# A helical minibinder for an acyl carrier protein

The starting design is a 77-residue minibinder that lays two helices against an acyl carrier protein from Streptomyces bohaiensis.

Target: MNDQHAAATAGPSEDERAVQDWVLERLAAHLEVPVEQLPEDAVFTEVGLSSIRAVELVTEIEEQYDLELSPVLLYDHPSVLEVARRVTEARRGVAAGADG

Starting design: SNASPEDIREEEEIRAELKPAREKLESLYNELAETIRKGKGKKERERMEELERKIDAQEAIIARLNRRLDRVLERMQ

Every structure and binding effect described here is inferred by computation, and none has been observed experimentally.

Along binder helix 1, L25 rests on target Y75, E26 on target V72, and Y29 on target V55 and L74. Binder L32 covers target S51, I52 and V55, and binder I36 meets target V55 and E56. In the following loop, binder K40 forms a salt bridge with target E56. From helix 2, binder E52 lies against target I52 and binder I55 against target S51.

Every mutation is in the binder. Each variant is built on the parent, the best design so far, and its mutations are carried forward only if it outranks that parent.

## The face over target S51, I52 and V55

Does H in place of E at position 52 disrupt association with the target?

Result: Yes, association is predicted to suffer. Binder E52 lies against target I52, whereas the histidine variant has no reliable placement. A ring with little charge may be a poor substitute for a flexible acid here.

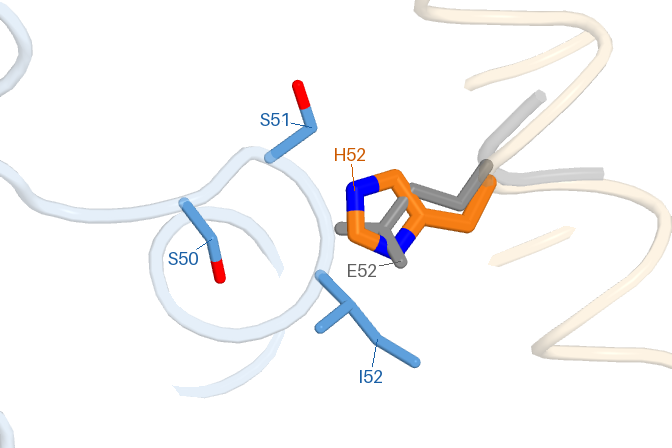
E to H at position 52 near target S50, S51 and I52, with the old side chain gray, the new one orange and target residues blue, as in all close-ups. Throughout, dashed lines are the polar contacts of just the one model drawn; a bond that most other predictions lack is treated as absent in the text.

Would Y to N at position 29, with A to S at 33, disrupt binding?

Result: Yes, predicted binding is badly disrupted. Binder Y29 spans target V55 and L74, while binder A33 only grazes V55. The variant's position is uncertain, and losing the broad ring is a plausible cause, though the mutations are not separated.

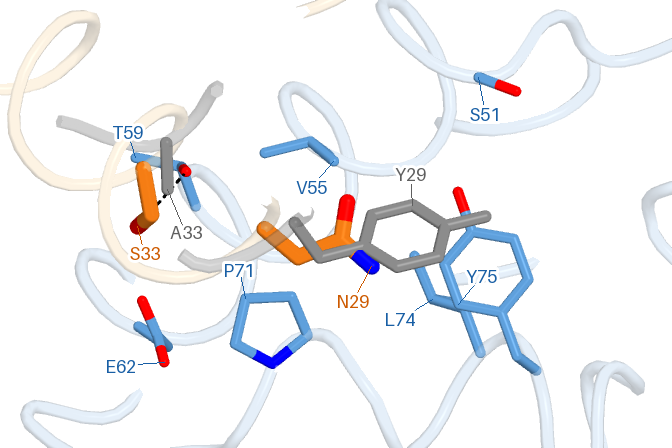
Y to N at 29 and A to S at 33, near target V55, P71 and L74.

Where does the variant with L to W at position 32 and N to M at 66 land relative to the parent?

Result: Far below it in predicted binding. Binder L32 fits against target S51, I52 and V55, while binder N66 has no lasting contact. No dependable complex emerges, perhaps because tryptophan crowds the leucine's site.

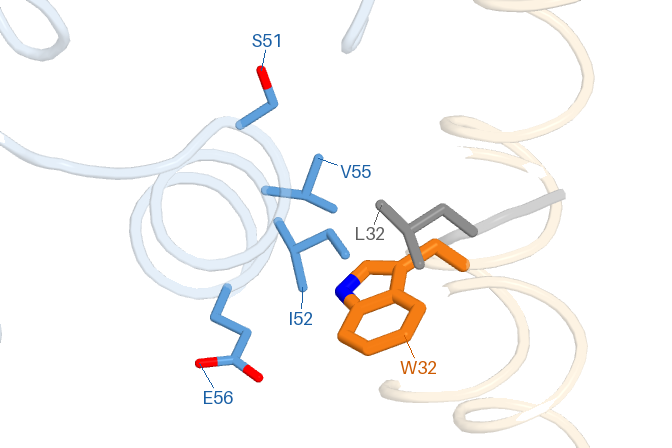
L to W at 32, beside target S51, I52 and V55.

Does a variant with Y to W at position 29, A to P at 33, E to R at 52 and I to N at 62 bind less well than the parent?

Result: Yes, far less well in the prediction, with no clear docking arrangement. Proline tends to break helices, arginine reverses the charge beside target I52, and tryptophan enlarges the ring on target V55. Any of these could contribute.

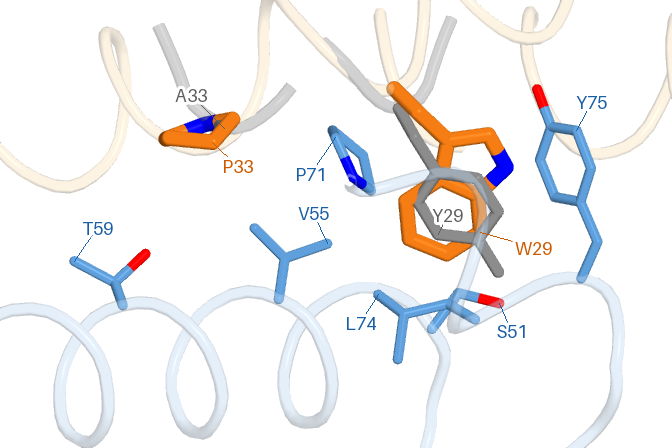
Y to W at 29 and A to P at 33, near target V55, P71 and L74.

Do L to V at position 25 and L to K at 32 make this a better binder?

Result: No, it is predicted to be much worse, and its contacts cannot be trusted. Valine shortens the side chain facing target Y75. Lysine brings charge to the nonpolar target I52 and V55, which is probably costly.

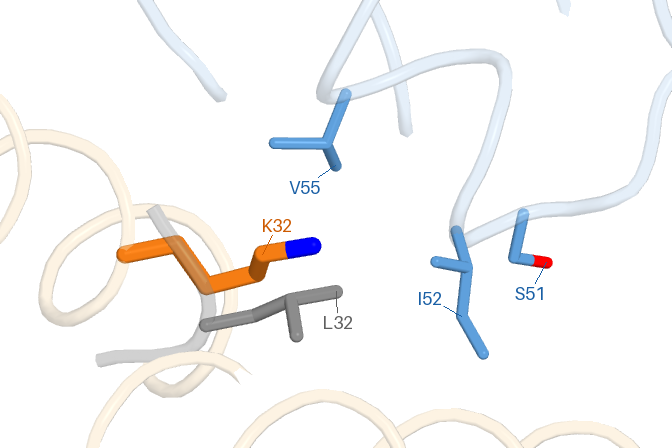
L to K at 32, beside target S51, I52 and V55.

## The rim and the length of helix 1

Are R to K at position 37 and E to K at 59 neutral for binding?

Result: Yes, the predicted effect is about neutral, so the parent stays. Binder K37 brushes target T59 and E62, where arginine had no stable contact. Binder position 59 trades a glancing touch on target Y75 for one on S51. Such marginal contacts plausibly count for little.

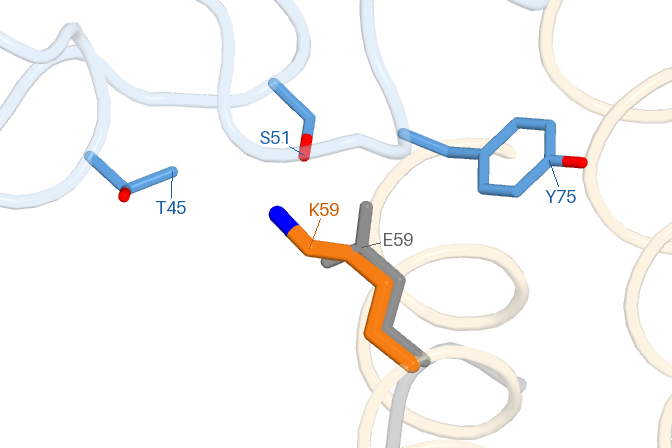
E to K at 59, with target T45, S51 and Y75.

Do E to M at position 26, N to S at 30, L to Y at 32 and A to L at 33 disrupt association?

Result: Yes, modelled association is weakened, and the binder's placement becomes doubtful. In the parent, these positions line up along target V72, P71 and the patch around V55. Enlarging both 32 and 33 may overfill that patch.

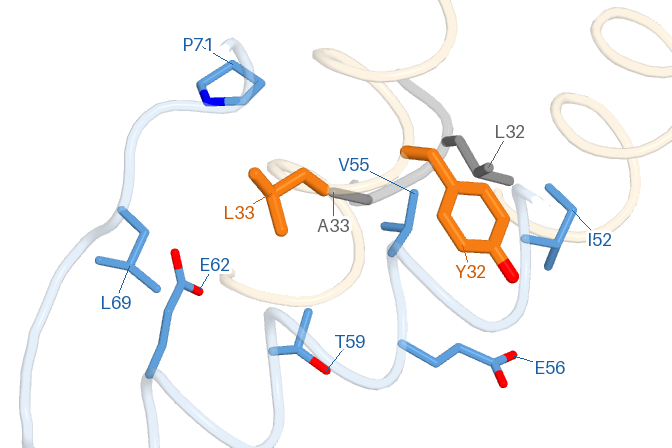
L to Y at 32 and A to L at 33, near target I52, V55 and P71.

Would E to M at position 26, Y to G at 29, N to H at 30 and I to T at 36 disrupt binding?

Result: Yes, severely, according to the prediction, which settles on no convincing arrangement. Glycine removes the ring covering target V55 and L74 and favors helices poorly. Threonine also offers target V55 less nonpolar surface. The blame cannot be divided.

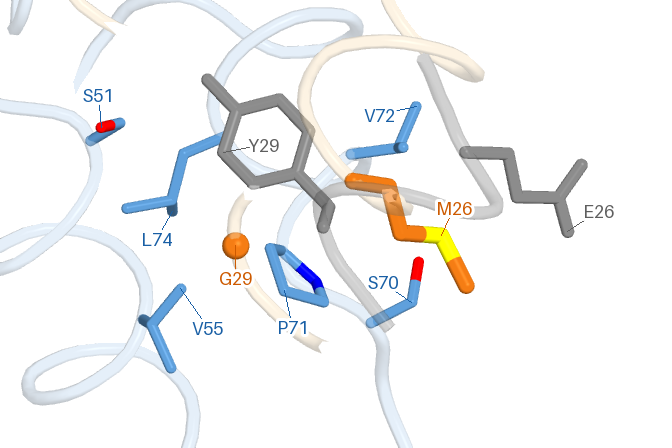
E to M at 26 and Y to G at 29, near target V55, V72 and L74.

Where does the variant with L to V at position 25 and I to M at 36 land?

Result: Above the parent in predicted binding, so both mutations are carried forward. Binder V25 keeps the contact with target Y75. Binder M36 retains target V55 and E56 and adds I52, as a longer, flexible side chain might.

Elsewhere, binder Y29 now touches and hydrogen bonds to target S51, and binder E52 gains a hydrogen bond to the backbone of target I52. Neither mutation is tested alone, so they share the credit. V25 is evidently tolerated, which points to K32 as the earlier difficulty.

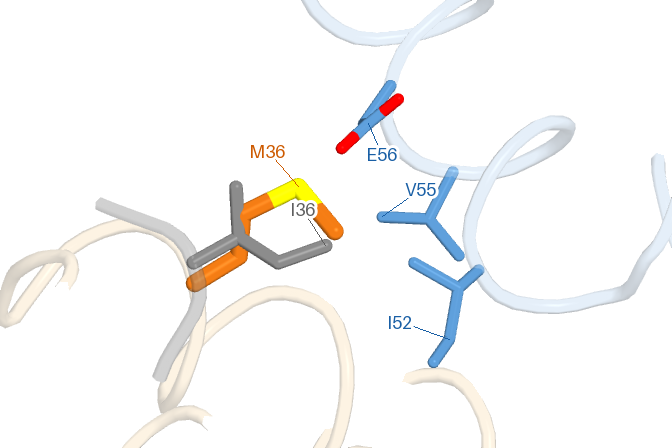
I to M at 36, against target I52, V55 and E56.

## The contacts at target S50 and Y75

Does a variant with K to R at position 19, R to L at 45, M to Q at 48 and E to D at 52 bind less well?

Result: Yes, it is expected to bind less well. Binder positions 19 and 45 stay clear of the target, and Q48 keeps methionine's contact with target I52. Binder E52 hydrogen bonds to target S50 and the backbones of S51 and I52, but the shorter D52 bonds only to S51, which may explain the decline.

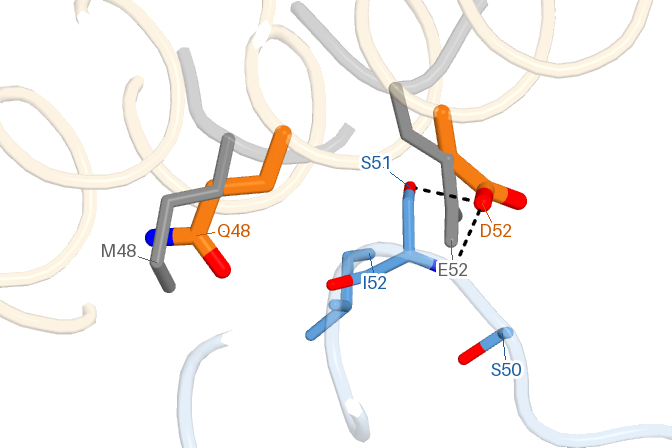
E to D at 52 and M to Q at 48, beside target S50, S51 and I52.

Do V to I at position 25, E to K at 26, Y to H at 29 and E to V at 52 make a better binder?

Result: No, the prediction is for a far worse one, without a credible bound position. Valine's side chain cannot make the hydrogen bonds of binder E52, and histidine has less reach than binder Y29. Both partners of target S51 thus change at once.

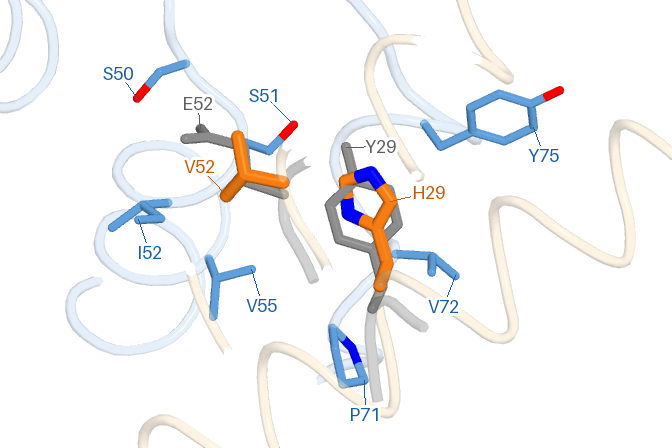
Y to H at 29 and E to V at 52, near target S50, S51, I52 and Y75.

Are V to F at position 25 and E to Y at 59 neutral for binding?

Result: No, they are predicted to be highly detrimental. Binder V25 rests on target Y75, and binder E59 skims target H77. Two added rings might crowd this corner, but the variant is placed too uncertainly to tell.

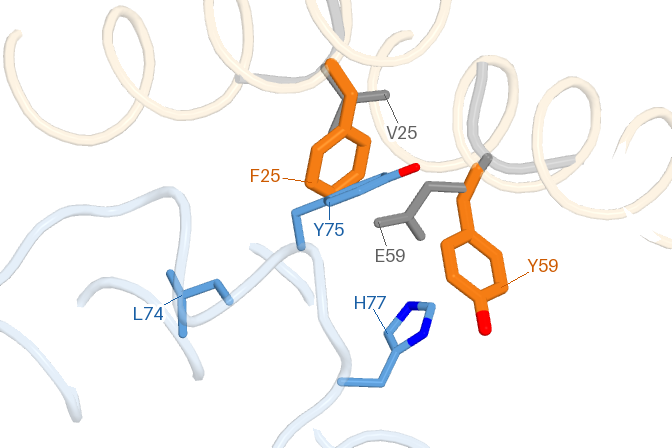
V to F at 25 and E to Y at 59, overlaid on the parent's pose near target L74, Y75 and H77.

Do R to Q at position 22, L to E at 32, E to V at 59 and I to S at 62 disrupt association?

Result: Yes, computed association falls steeply, and no well-defined complex remains. Binder R22, which leans on target Y75, is shortened, and an acid replaces leucine against target I52 and V55. As with lysine, charge at 32 is a reasonable suspect.

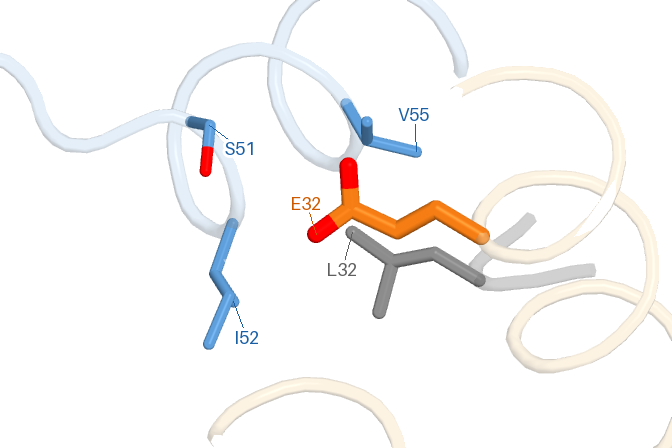
L to E at 32, beside target S51, I52 and V55.

Would E to D at position 52, by itself, disrupt binding?

Result: Yes, predicted binding is heavily disrupted. Binder D52 touches target I52 and hydrogen bonds to S51, but loses glutamate's bonds to S50 and the backbone. The charge is unchanged, so reach appears to matter: at a helix start, exposed backbone NH groups welcome a well-placed carboxylate. The contacts leave it unclear why the earlier D52 variant suffers less.

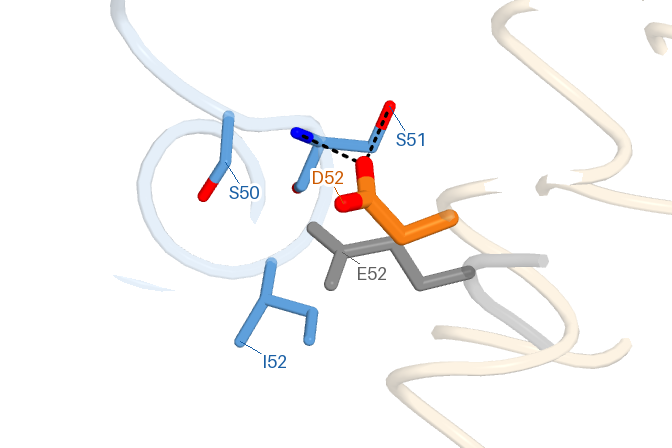
E to D at 52, beside target S50, S51 and I52.

Where does the variant with E to R at position 59 land?

Result: Above the parent in modelled binding, and it becomes the new parent. Binder E59 only skims target H77, whereas R59 lies against target Y75. Arginine's flat, charged tip suits an aromatic ring, which may be why it does what lysine, in an earlier parent, does not.

Binder Y29 gains target V72 and loses L74, binder A33 gains target P71, and binder R22 comes away from target Y75.

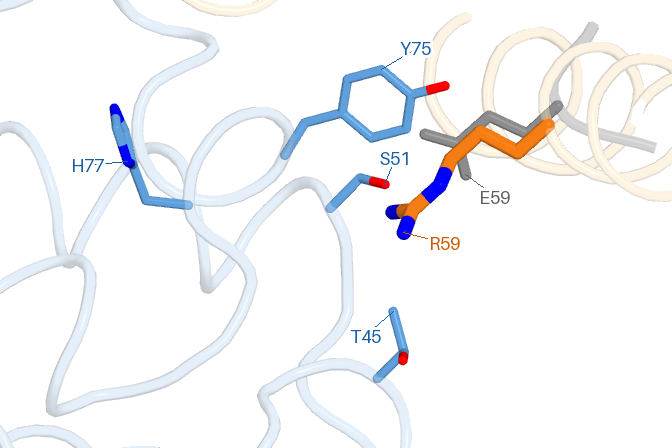
E to R at 59, with target S51, Y75 and H77.

## Around target P71 and across to S51

Does the variant with N to H at position 30 bind less well?

Result: No, it is predicted to bind about as well, and the parent stays. Binder H30 sits against target P71, which asparagine only grazes. A fuller contact does not guarantee a gain.

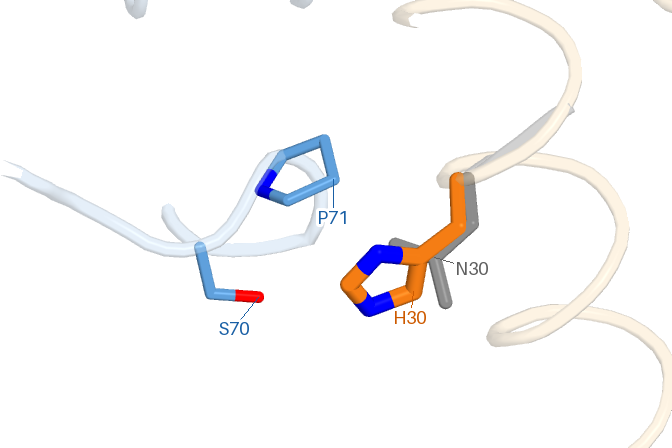
N to H at 30, beside target S70 and P71.

Do A to E at position 21, N to H at 30, M to S at 48 and I to A at 62 make a better binder?

Result: Yes, in the prediction they do, and this variant becomes the parent. Binder H30 again meets target P71, and binder M36 picks up target I52 once more as the smaller S48 largely withdraws from it. Binder E21 makes no lasting contact, and position 62 still just brushes target Y75. Since H30 alone is neutral, the gain probably involves the other mutations, but the contacts do not say which.

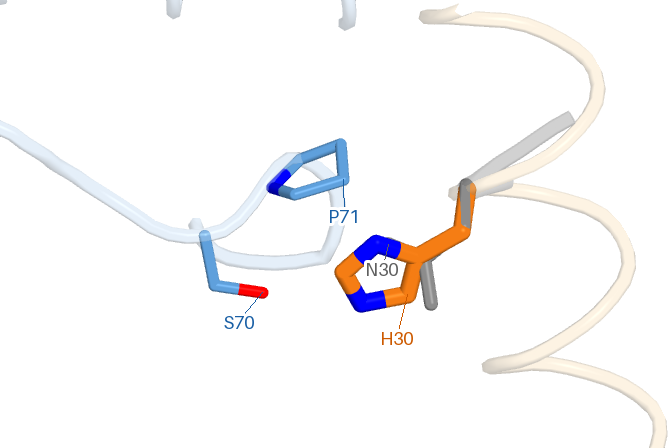
N to H at 30 in the combined variant, beside target S70 and P71.

Are V to M at position 25 and E to G at 52 neutral for binding?

Result: No, they are computed to be very detrimental. Binder M25 keeps target Y75, but G52 loses all of glutamate's hydrogen bonds and hardly reaches target S51. Binder Y29 also loses its bond to S51, and a new one from binder D56 apparently fails to compensate.

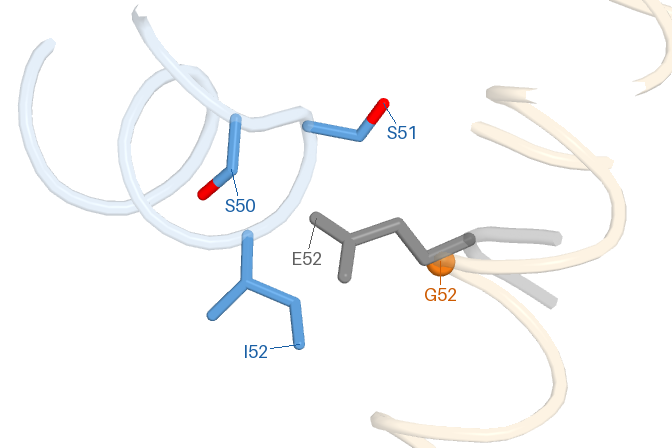
E to G at 52, beside target S50, S51 and I52.

Does Y to V at position 29 disrupt association?

Result: Yes, predicted association is weaker. Binder V29 keeps target P71, V72 and Y75, but loses V55 and S51, including the hydrogen bond. The salt bridge from binder R22 to target D76 also disappears. Tyrosine seems valuable because it spans both sides of the site.

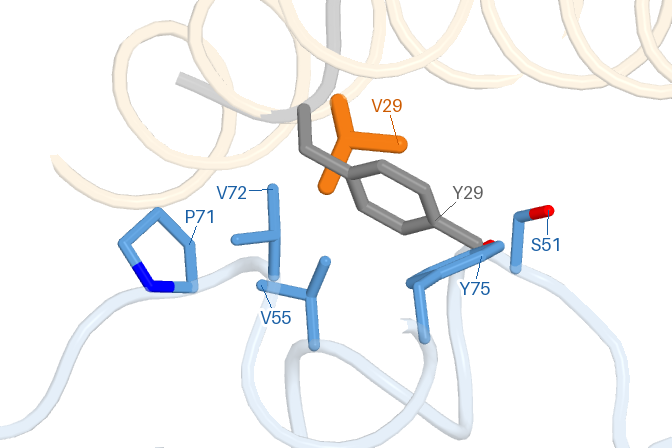
Y to V at 29, among target S51, V55, P71, V72 and Y75.

## The interface as a whole

The best design carries E21, V25, H30, M36, S48, R59 and A62. It ranks far above the start in predicted binding, with a confidently modelled interface.

Final design: SNASPEDIREEEEIRAELKPEREKVESLYHELAETMRKGKGKKERERSEELERKIDAQRAIAARLNRRLDRVLERMQ

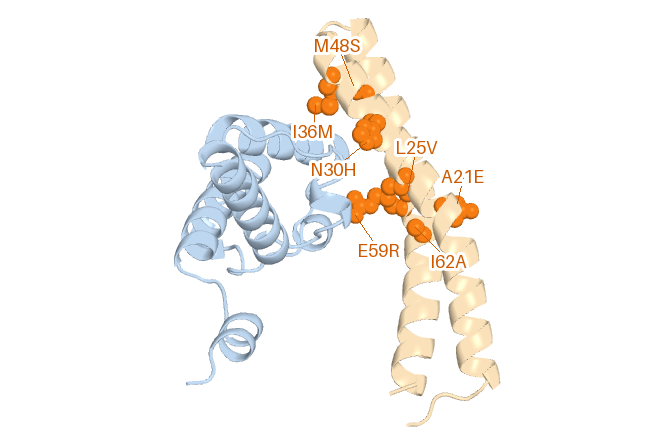
The final complex, with the target pale blue, the binder pale orange and side chains that differ from the start as orange spheres.

The predictions favor glutamate at binder position 52, long enough to hydrogen bond to target S50 and the backbone of S51 and I52. They favor tyrosine at 29, bonding to target S51 while covering V55, P71, V72 and Y75. Flexible nonpolar side chains, binder L32 and M36, suit target I52 and V55. Target Y75 is best served by arginine at binder position 59, with a modest aliphatic residue at 25. Binder R22 pairs with target D76, E26 rests on target V72, H30 and A33 flank target P71, and I55 meets target S51.

The predictions argue against shortening or replacing binder E52 and against shrinking Y29. Charge or large rings at 32 also look best avoided, although that evidence comes only from combined mutations.